Reading an antibody interface on FlgC

A helical methionine, ringed by leucine and tryptophan side chains of the starting antibody, marks the site on our target, the bacterial flagellar basal-body rod protein FlgC. Every structure here is computed rather than measured, as is every verdict on whether an edit strengthens, weakens or preserves binding.

Target: MSMIKGFGILSSGMSAQRARLDLVGSNLANANTTRTQEGGPYQRRVAVFEAQGADDEPAGVSLSEVRLDQNPGPMVYDPSHPDADADGMVHMPNVNVVEEMVDMMTAARSFEANTQAFQTLRDMVAQAINIGR

Starting antibody Fv: VH: EVQLVQSGPELKKPGASVKVSCKASGYDFTESLLNWVRQAPGQGLEWMGWILVGLSKPTYADDFKGRFVFSLDTSVSTAYLQISSLKAEDTAVYYCERMFGPYNWGQGTLVTVSS VL: DIQVTQSPSSLSASVGDRVTITCITSTDFVFLLNWYQQKPGKVPKLLISGVSNLQPGVPSRFSGSGSGTDFTLTISSLQPEDVATYYCLQWLVFGSTFGQGTKVEIK

This is the structural model for those sequences.
Amino acid sequence: MSMIKGFGILSSGMSAQRARLDLVGSNLANANTTRTQEGGPYQRRVAVFEAQGADDEPAGVSLSEVRLDQNPGPMVYDPSHPDADADGMVHMPNVNVVEEMVDMMTAARSFEANTQAFQTLRDMVAQAINIGR
Amino acid sequence: EVQLVQSGPELKKPGASVKVSCKASGYDFTESLLNWVRQAPGQGLEWMGWILVGLSKPTYADDFKGRFVFSLDTSVSTAYLQISSLKAEDTAVYYCERMFGPYNWGQGTLVTVSS
Amino acid sequence: DIQVTQSPSSLSASVGDRVTITCITSTDFVFLLNWYQQKPGKVPKLLISGVSNLQPGVPSRFSGSGSGTDFTLTISSLQPEDVATYYCLQWLVFGSTFGQGTKVEIK
């Protein structure tokens, strides 16, 4: 793999993991959001990524879409809640905190690893330039 | 009704240990993250760390690595903070907080360390 | 290491005044910025999660904004019941940090 191509692949991997982190952060921030502007509870966001480039010349990863998780969230009986329905039930976001935390820790670990690999590659290029001087 | 009920106040001598409890009710205890927060008299809030209940995985702030231990008993939906080798500067109110989903705070537990 | 600077440390304002409290983070890699209210002798209460998400039952005079490293809690029209100490909490993937607090009083 050429050094220039290596930078492209690592950079796209870092961007993909940062996008995943941002969506998990949004899901966690809205784990208690019972009413959105569209009405109803916050729906979990899921990032969808695609590999880029030809089969014999990969060019990285890009975000292809953000999906809304259509599964219903839990219902909680709380008739005094401002968003309680006629039966006293509050419709909660479909955000599972433990699953989101695991996804966040996994994405953060991958982002850190890609960042270190990118820094190592950059340092190798800098050393190669200095040797030729 | 979502509730976090903490154990009562403690008066201890330096060098002793204390175990503060935080009992949860009204939600799925295993699908939560619990913060531990300290507030010394007249001071601000200080984040001590959290425990991710479903994985029994604690994370500690740097200043609380060592003498402070988070643990769980999921059979009784209870989280624990154990402080060993108590010092006078450990005198504070200790809170548990559920973070994410329905946020809630325990009522606080005053720990007083005095000769 | 992650640092949060909250300002001012205290303020005194009249009923009806607009009040602004600021938190500055040491990094722009912030996932959540929460605002808490603690009235004298009471347990803290979450007002705003994730920069701007007002919690159920919190009066609409409270709002949060910000991006990057600069975050603001605003009380559009201060009321007597808003006398409290306000804290921001910066939350990152592997830890959290409270601001030092802002004591709000009525003059």

H: and L: mark the binder's heavy and light chains, each numbered sequentially. Target residues have no prefix. Each design is built on, and compared with, the best design so far.

Do H:E31W and H:G101K make a better or a worse binder? A far worse one, by prediction. H:Glu31 in CDR-H1 grazes Asn96, Val97 and Val98, while H:Gly101 in CDR-H3 grazes Ala31, Asn32 and Val97. The variant cannot be placed reliably, so crowding by the larger side chains is only a guess.

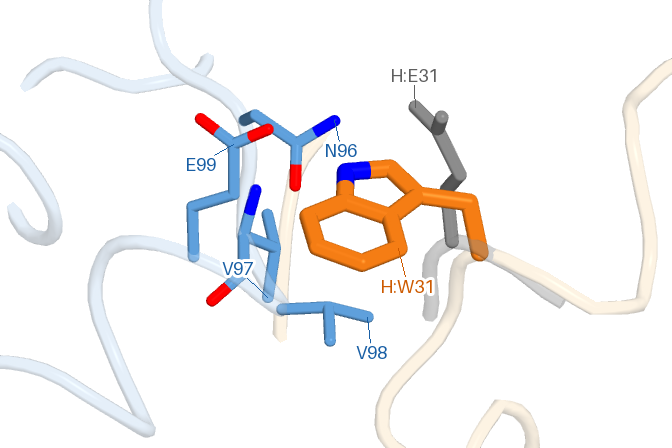
H:E31W is overlaid on the earlier pose near Asn96, Val97 and Val98, with the old side chain gray, the new one orange and target residues blue. Here and below, any dashes link polar atoms that lie close in one sampled model; some don't hold up in repeat predictions, and the text doesn't count them.

What word describes the binding consequence of H:F100R with L:F29W? Decline, predicted to be large. H:Phe100 rests on Leu28 and Val97, and L:Phe29 on Arg18 and Leu21. No trustworthy pose emerges afterward. Arginine probably suits that nonpolar patch poorly, though the bulkier tryptophan may also be responsible.

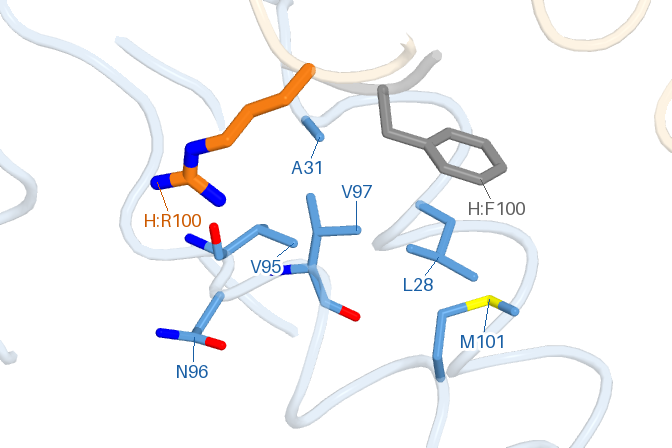
H:F100R is overlaid on the earlier pose near Leu28, Val97 and Met101.

What happens to affinity when H:E31L and H:L52V are introduced? Predicted affinity holds about steady, and the starting design stays. H:Leu31 skims the same residues as the glutamate. In CDR-H2, H:Leu52 lies against Val98 and Met101, whereas valine hardly reaches Met101. A new contact between H:Leu55 and Val102 may compensate.

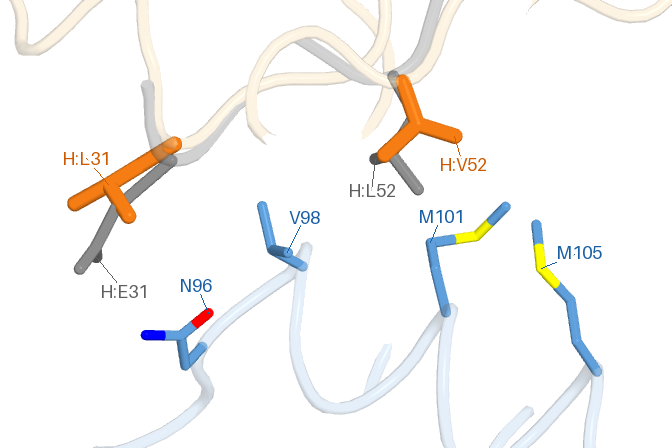
H:E31L and H:L52V are shown with Asn96, Val98, Met101 and Met105.

Would L:D28V with L:Q55K count as affinity-maturing? No, modelled affinity stays flat, and neither is kept. L:Val28 hydrogen-bonds through its backbone to Arg18, which the aspartate only brushes. L:Lys55 retains the glutamine's bond to Asn32 and adds one to the Ala29 backbone. Such bonds may gain little because they replace bonds to water.

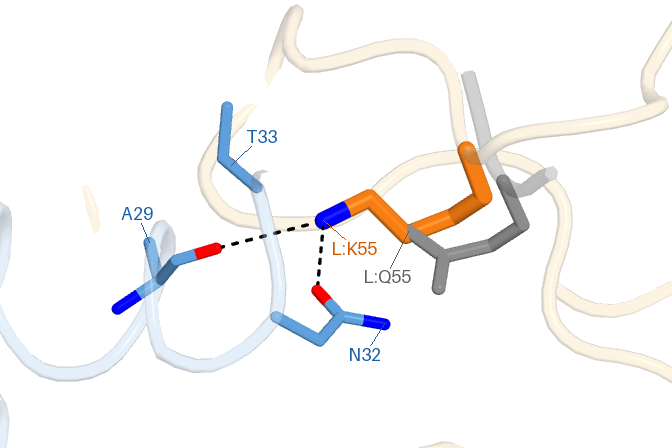
L:Q55K is shown with Ala29, Asn32 and Thr33.

Should L:P56L with L:L92F be avoided? No, the pair boosts predicted binding and is carried forward. L:Leu56 in CDR-L2 meets His81 and Pro82 just as proline does, and neither residue at L:92 holds a steady contact. Elsewhere, H:Pro102 trades Met92 for Asn32, and L:Val93 gains Met105. The contacts do not reveal which edit helps.

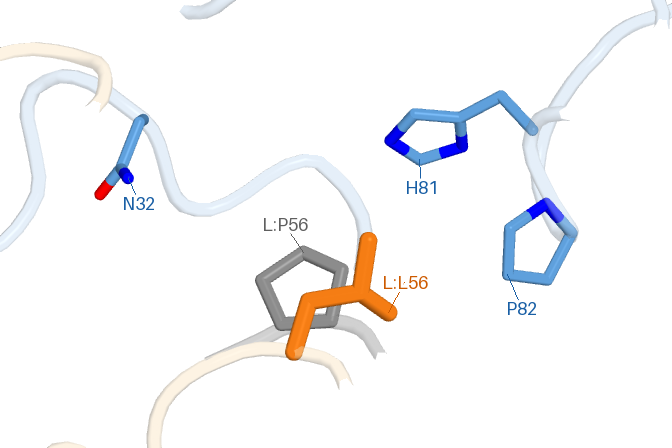
L:P56L is shown with Asn32, His81 and Pro82.

Is the binder better or worse with H:L33A, H:F100N and L:G50H? Worse, by prediction. H:Ala33 still meets Met101, but H:Asn100 keeps only Val97, giving up Leu28. L:His50 presses on Ala29, which glycine only grazes, and L:Ser49 loses its hydrogen bond to that residue's backbone. Either the reduced nonpolar cover or the missing bond could matter.

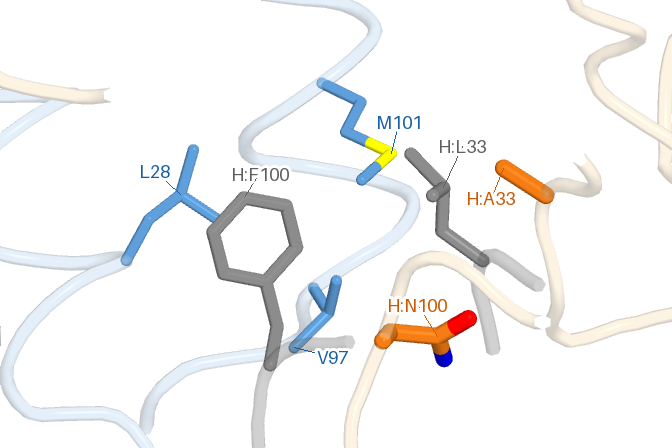
H:F100N and H:L33A are shown with Leu28, Val97 and Met101.

What is the expected effect of H:D28N with L:L56P on binding? Decline. Neither residue at H:28 engages the target steadily. L:Leu56 lies against His81 and Pro82, whereas proline now merely brushes Asn32 and His81, and L:Phe29 loses Leu21. Looser packing may explain this design, although the lost charge is not tested separately.

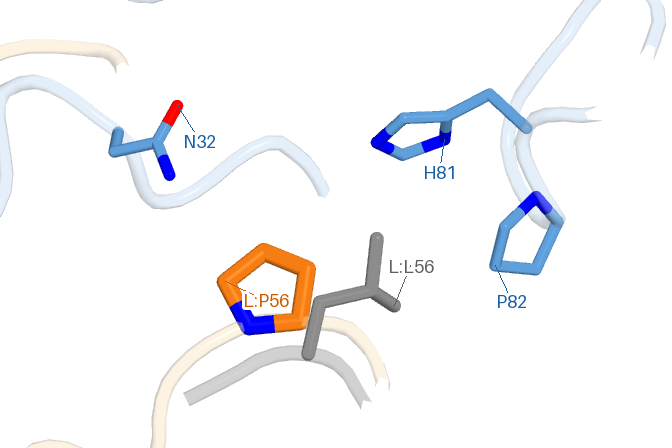
L:L56P is shown with Asn32, His81 and Pro82.

How does affinity respond to H:L33G with L:F29P? Computed affinity falls. Glycine leaves H:33 without a side chain to reach Met101, and L:Pro29 meets Arg18 in place of the phenylalanine's Leu21 and Phe111. The pose shifts, separating L:Phe31 from Met104 and L:Trp91 from Met101, which suggests that one or both of the larger residues help seat the binder.

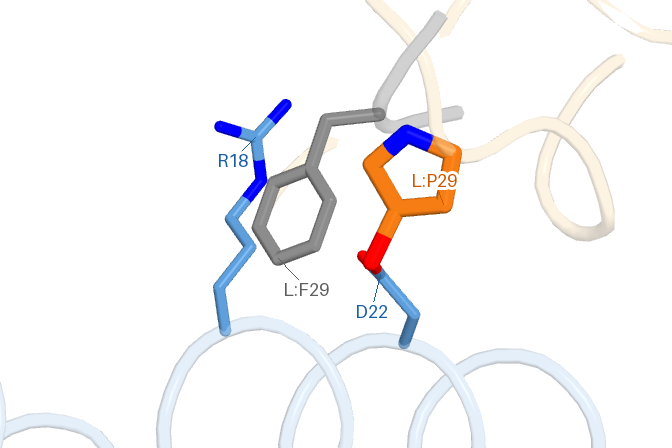
L:F29P is shown near Arg18 and Asp22, with the old binder overlaid on the new pose.

Do H:F100I and L:L56I mature affinity? No, it is predicted to stay level, so neither is adopted. H:Ile100 preserves the contacts with Leu28 and Val97, and L:Ile56 those with His81 and Pro82. Set beside the arginine and asparagine designs, this suggests that H:100 needs nonpolar bulk more than an aromatic ring.

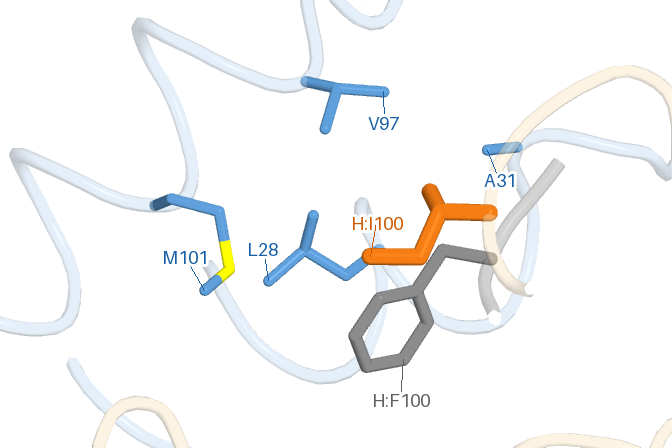
H:F100I is shown with Leu28, Ala31, Val97 and Met101.

Should one steer clear of L:F31L, L:S49T and L:L56Y? Not necessarily; the set is neutral in the prediction, though it is not kept. L:Leu31 still covers Leu21 and Met104, and L:Thr49, which shares serine's hydroxyl, still bonds to the Ala29 backbone. L:Tyr56 keeps Pro82 but not His81. Similar chemistry apparently does similar work at L:31 and L:49.

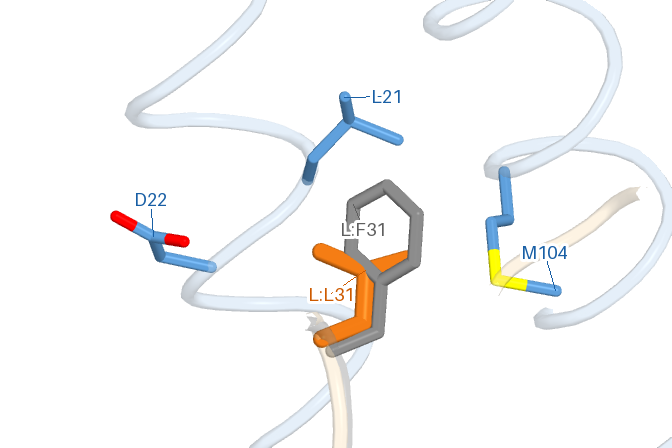
L:F31L is shown with Leu21, Asp22 and Met104.

Do L:L32T, L:V51A and L:L56P yield a better or a worse binder? A better one, as modelled, and all three carry forward. L:Thr32 gives up leucine's contacts with Gly25 and Ala29, L:51 has no steady contact either way, and L:Pro56 leaves His81 and Pro82 to graze Asn32. Those losses do not explain the gain. It may arise elsewhere, as L:Asp28 forms a salt bridge with Arg18, H:Trp50 gains Met101 and H:Leu52 gains Val98.

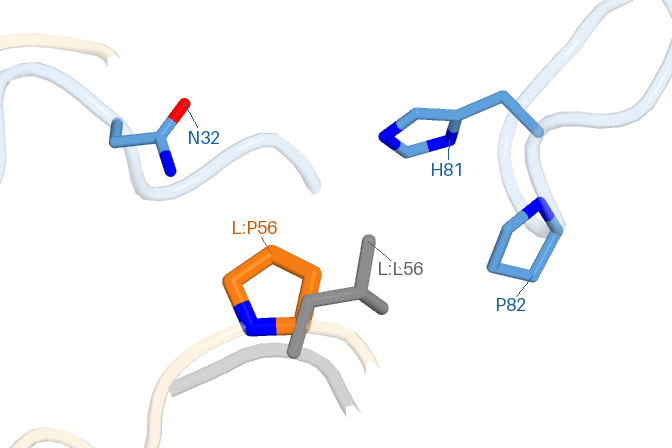
L:L56P is shown beside Asn32, His81 and Pro82.

Which word sums up predicted binding after L:D28K, L:T32I and L:F92Y? Decline. L:Lys28 keeps a backbone hydrogen bond to Arg18 but loses the salt bridge, putting like charges close together. L:Tyr92 loses the contacts that phenylalanine by now makes with Met104 and Ala108, perhaps because its hydroxyl fits poorly there. L:Ile32 gains Gly25, Leu28 and Ala29 without rescuing the design.

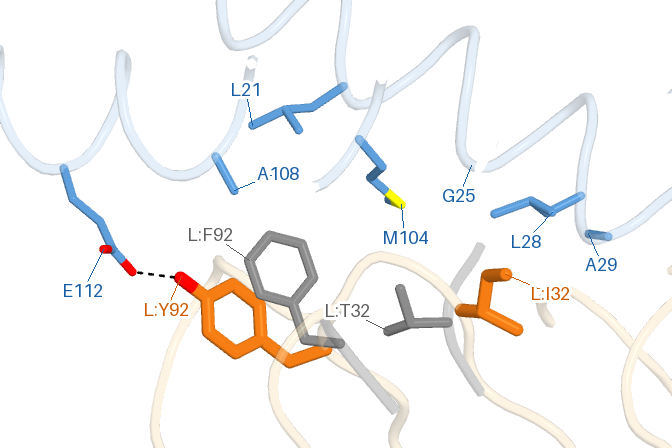
L:F92Y and L:T32I are shown with Gly25, Leu28, Ala29, Met104 and Ala108.

Where does affinity go with H:L55F, L:F29L and L:W91F? It falls steeply in the prediction. H:Phe55 settles on Val102, which leucine only skims, but L:Leu29 keeps Arg18 without Leu21. In CDR-L3, L:Phe91 retains Met104 while exchanging tryptophan's Leu28 for Met101, and neighboring L:Phe92 loses Met104 and Ala108. The smaller light-chain residues plausibly loosen the fit against the helices.

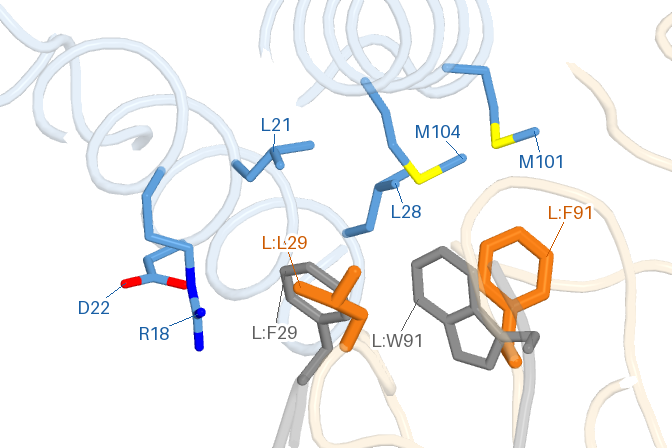
L:W91F and L:F29L are shown with Arg18, Leu21, Leu28, Met101 and Met104.

Would H:P102G with L:V30K qualify as affinity-maturing? Yes, computed affinity rises, and both are kept. H:Gly102 gives up proline's contact with Met92 and only brushes Asn32, while L:30 has no steady contact before or after. However, H:Tyr103 now rests on Asn32, and H:Glu31 packs against and hydrogen-bonds to Asn96. A more flexible CDR-H3 might permit this, but neither edit is tested alone.

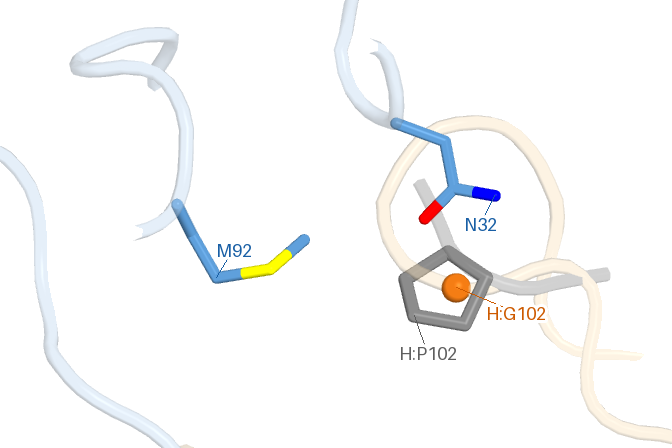
H:P102G is shown with Asn32 and Met92.

Should H:L33F, L:F29S and L:V93I be avoided? As a set, yes; predicted binding drops sharply. H:Phe33 presses on Val97 and Met101, which leucine only grazes here, while H:Trp50 and H:Leu52 lose Met101. L:Ile93 also loses Met101, keeping Met104 and Met105, and L:Ser29 abandons Arg18 and Leu21. Crowding around the methionine and removal of the L:29 ring are both plausible causes.

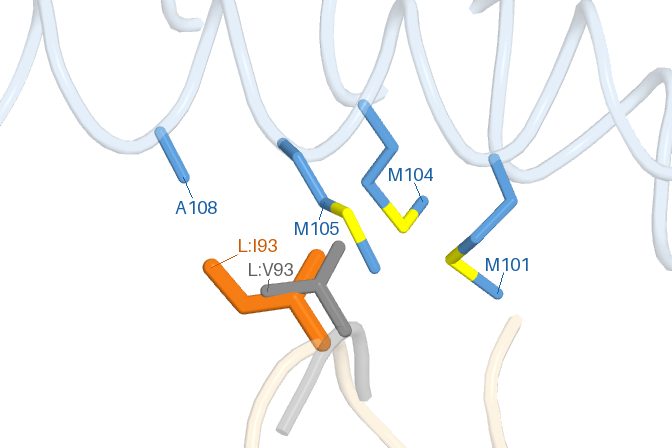
L:V93I is shown with Met101, Met104, Met105 and Ala108.

The best design overall carries H:P102G, L:V30K, L:L32T, L:V51A and L:L92F, with L:56 back at its original proline. It is predicted to bind far better than the start, and its interface is modelled with confidence.

Its sequence: VH: EVQLVQSGPELKKPGASVKVSCKASGYDFTESLLNWVRQAPGQGLEWMGWILVGLSKPTYADDFKGRFVFSLDTSVSTAYLQISSLKAEDTAVYYCERMFGGYNWGQGTLVTVSS VL: DIQVTQSPSSLSASVGDRVTITCITSTDFKFTLNWYQQKPGKVPKLLISGASNLQPGVPSRFSGSGSGTDFTLTISSLQPEDVATYYCLQWFVFGSTFGQGTKVEIK

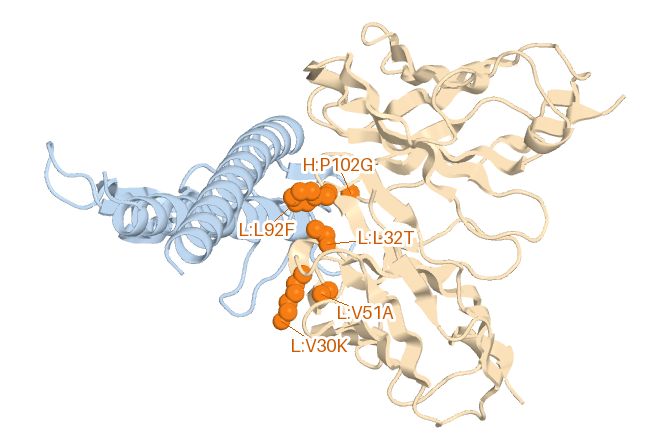
The whole final complex shows the target in pale blue, the binder in pale orange and side chains that differ from the start as orange spheres.

Against FlgC, the predictions favor broad nonpolar cover of the helices. H:Trp50, H:Leu52 and L:Val93 surround Met101, and phenylalanine or isoleucine at H:100 covers Leu28 and Val97. L:Phe29 lies on Arg18 and Leu21, phenylalanine or leucine at L:31 spans Leu21 and Met104, L:Trp91 bridges Leu28 and Met104, and L:Phe92 reaches Ala108.

Around this core they favor matched polar groups: aspartate at L:28 for Arg18, a hydroxyl at L:49 for the Ala29 backbone, and hydrogen-bonding side chains at L:53, L:55 and H:31 for Asn30, Asn32 and Asn96 respectively. Smaller residues at L:32, L:51 and H:102 accompany gains, while L:56 shows no consistent preference.

They disfavor designs that replace L:Phe29 or H:Leu33, shrink L:Trp91, make H:100 polar, enlarge H:31 and H:101 together, or combine lysine at L:28 with tyrosine at L:92. Because every design combines edits, each preference for a single position remains an inference.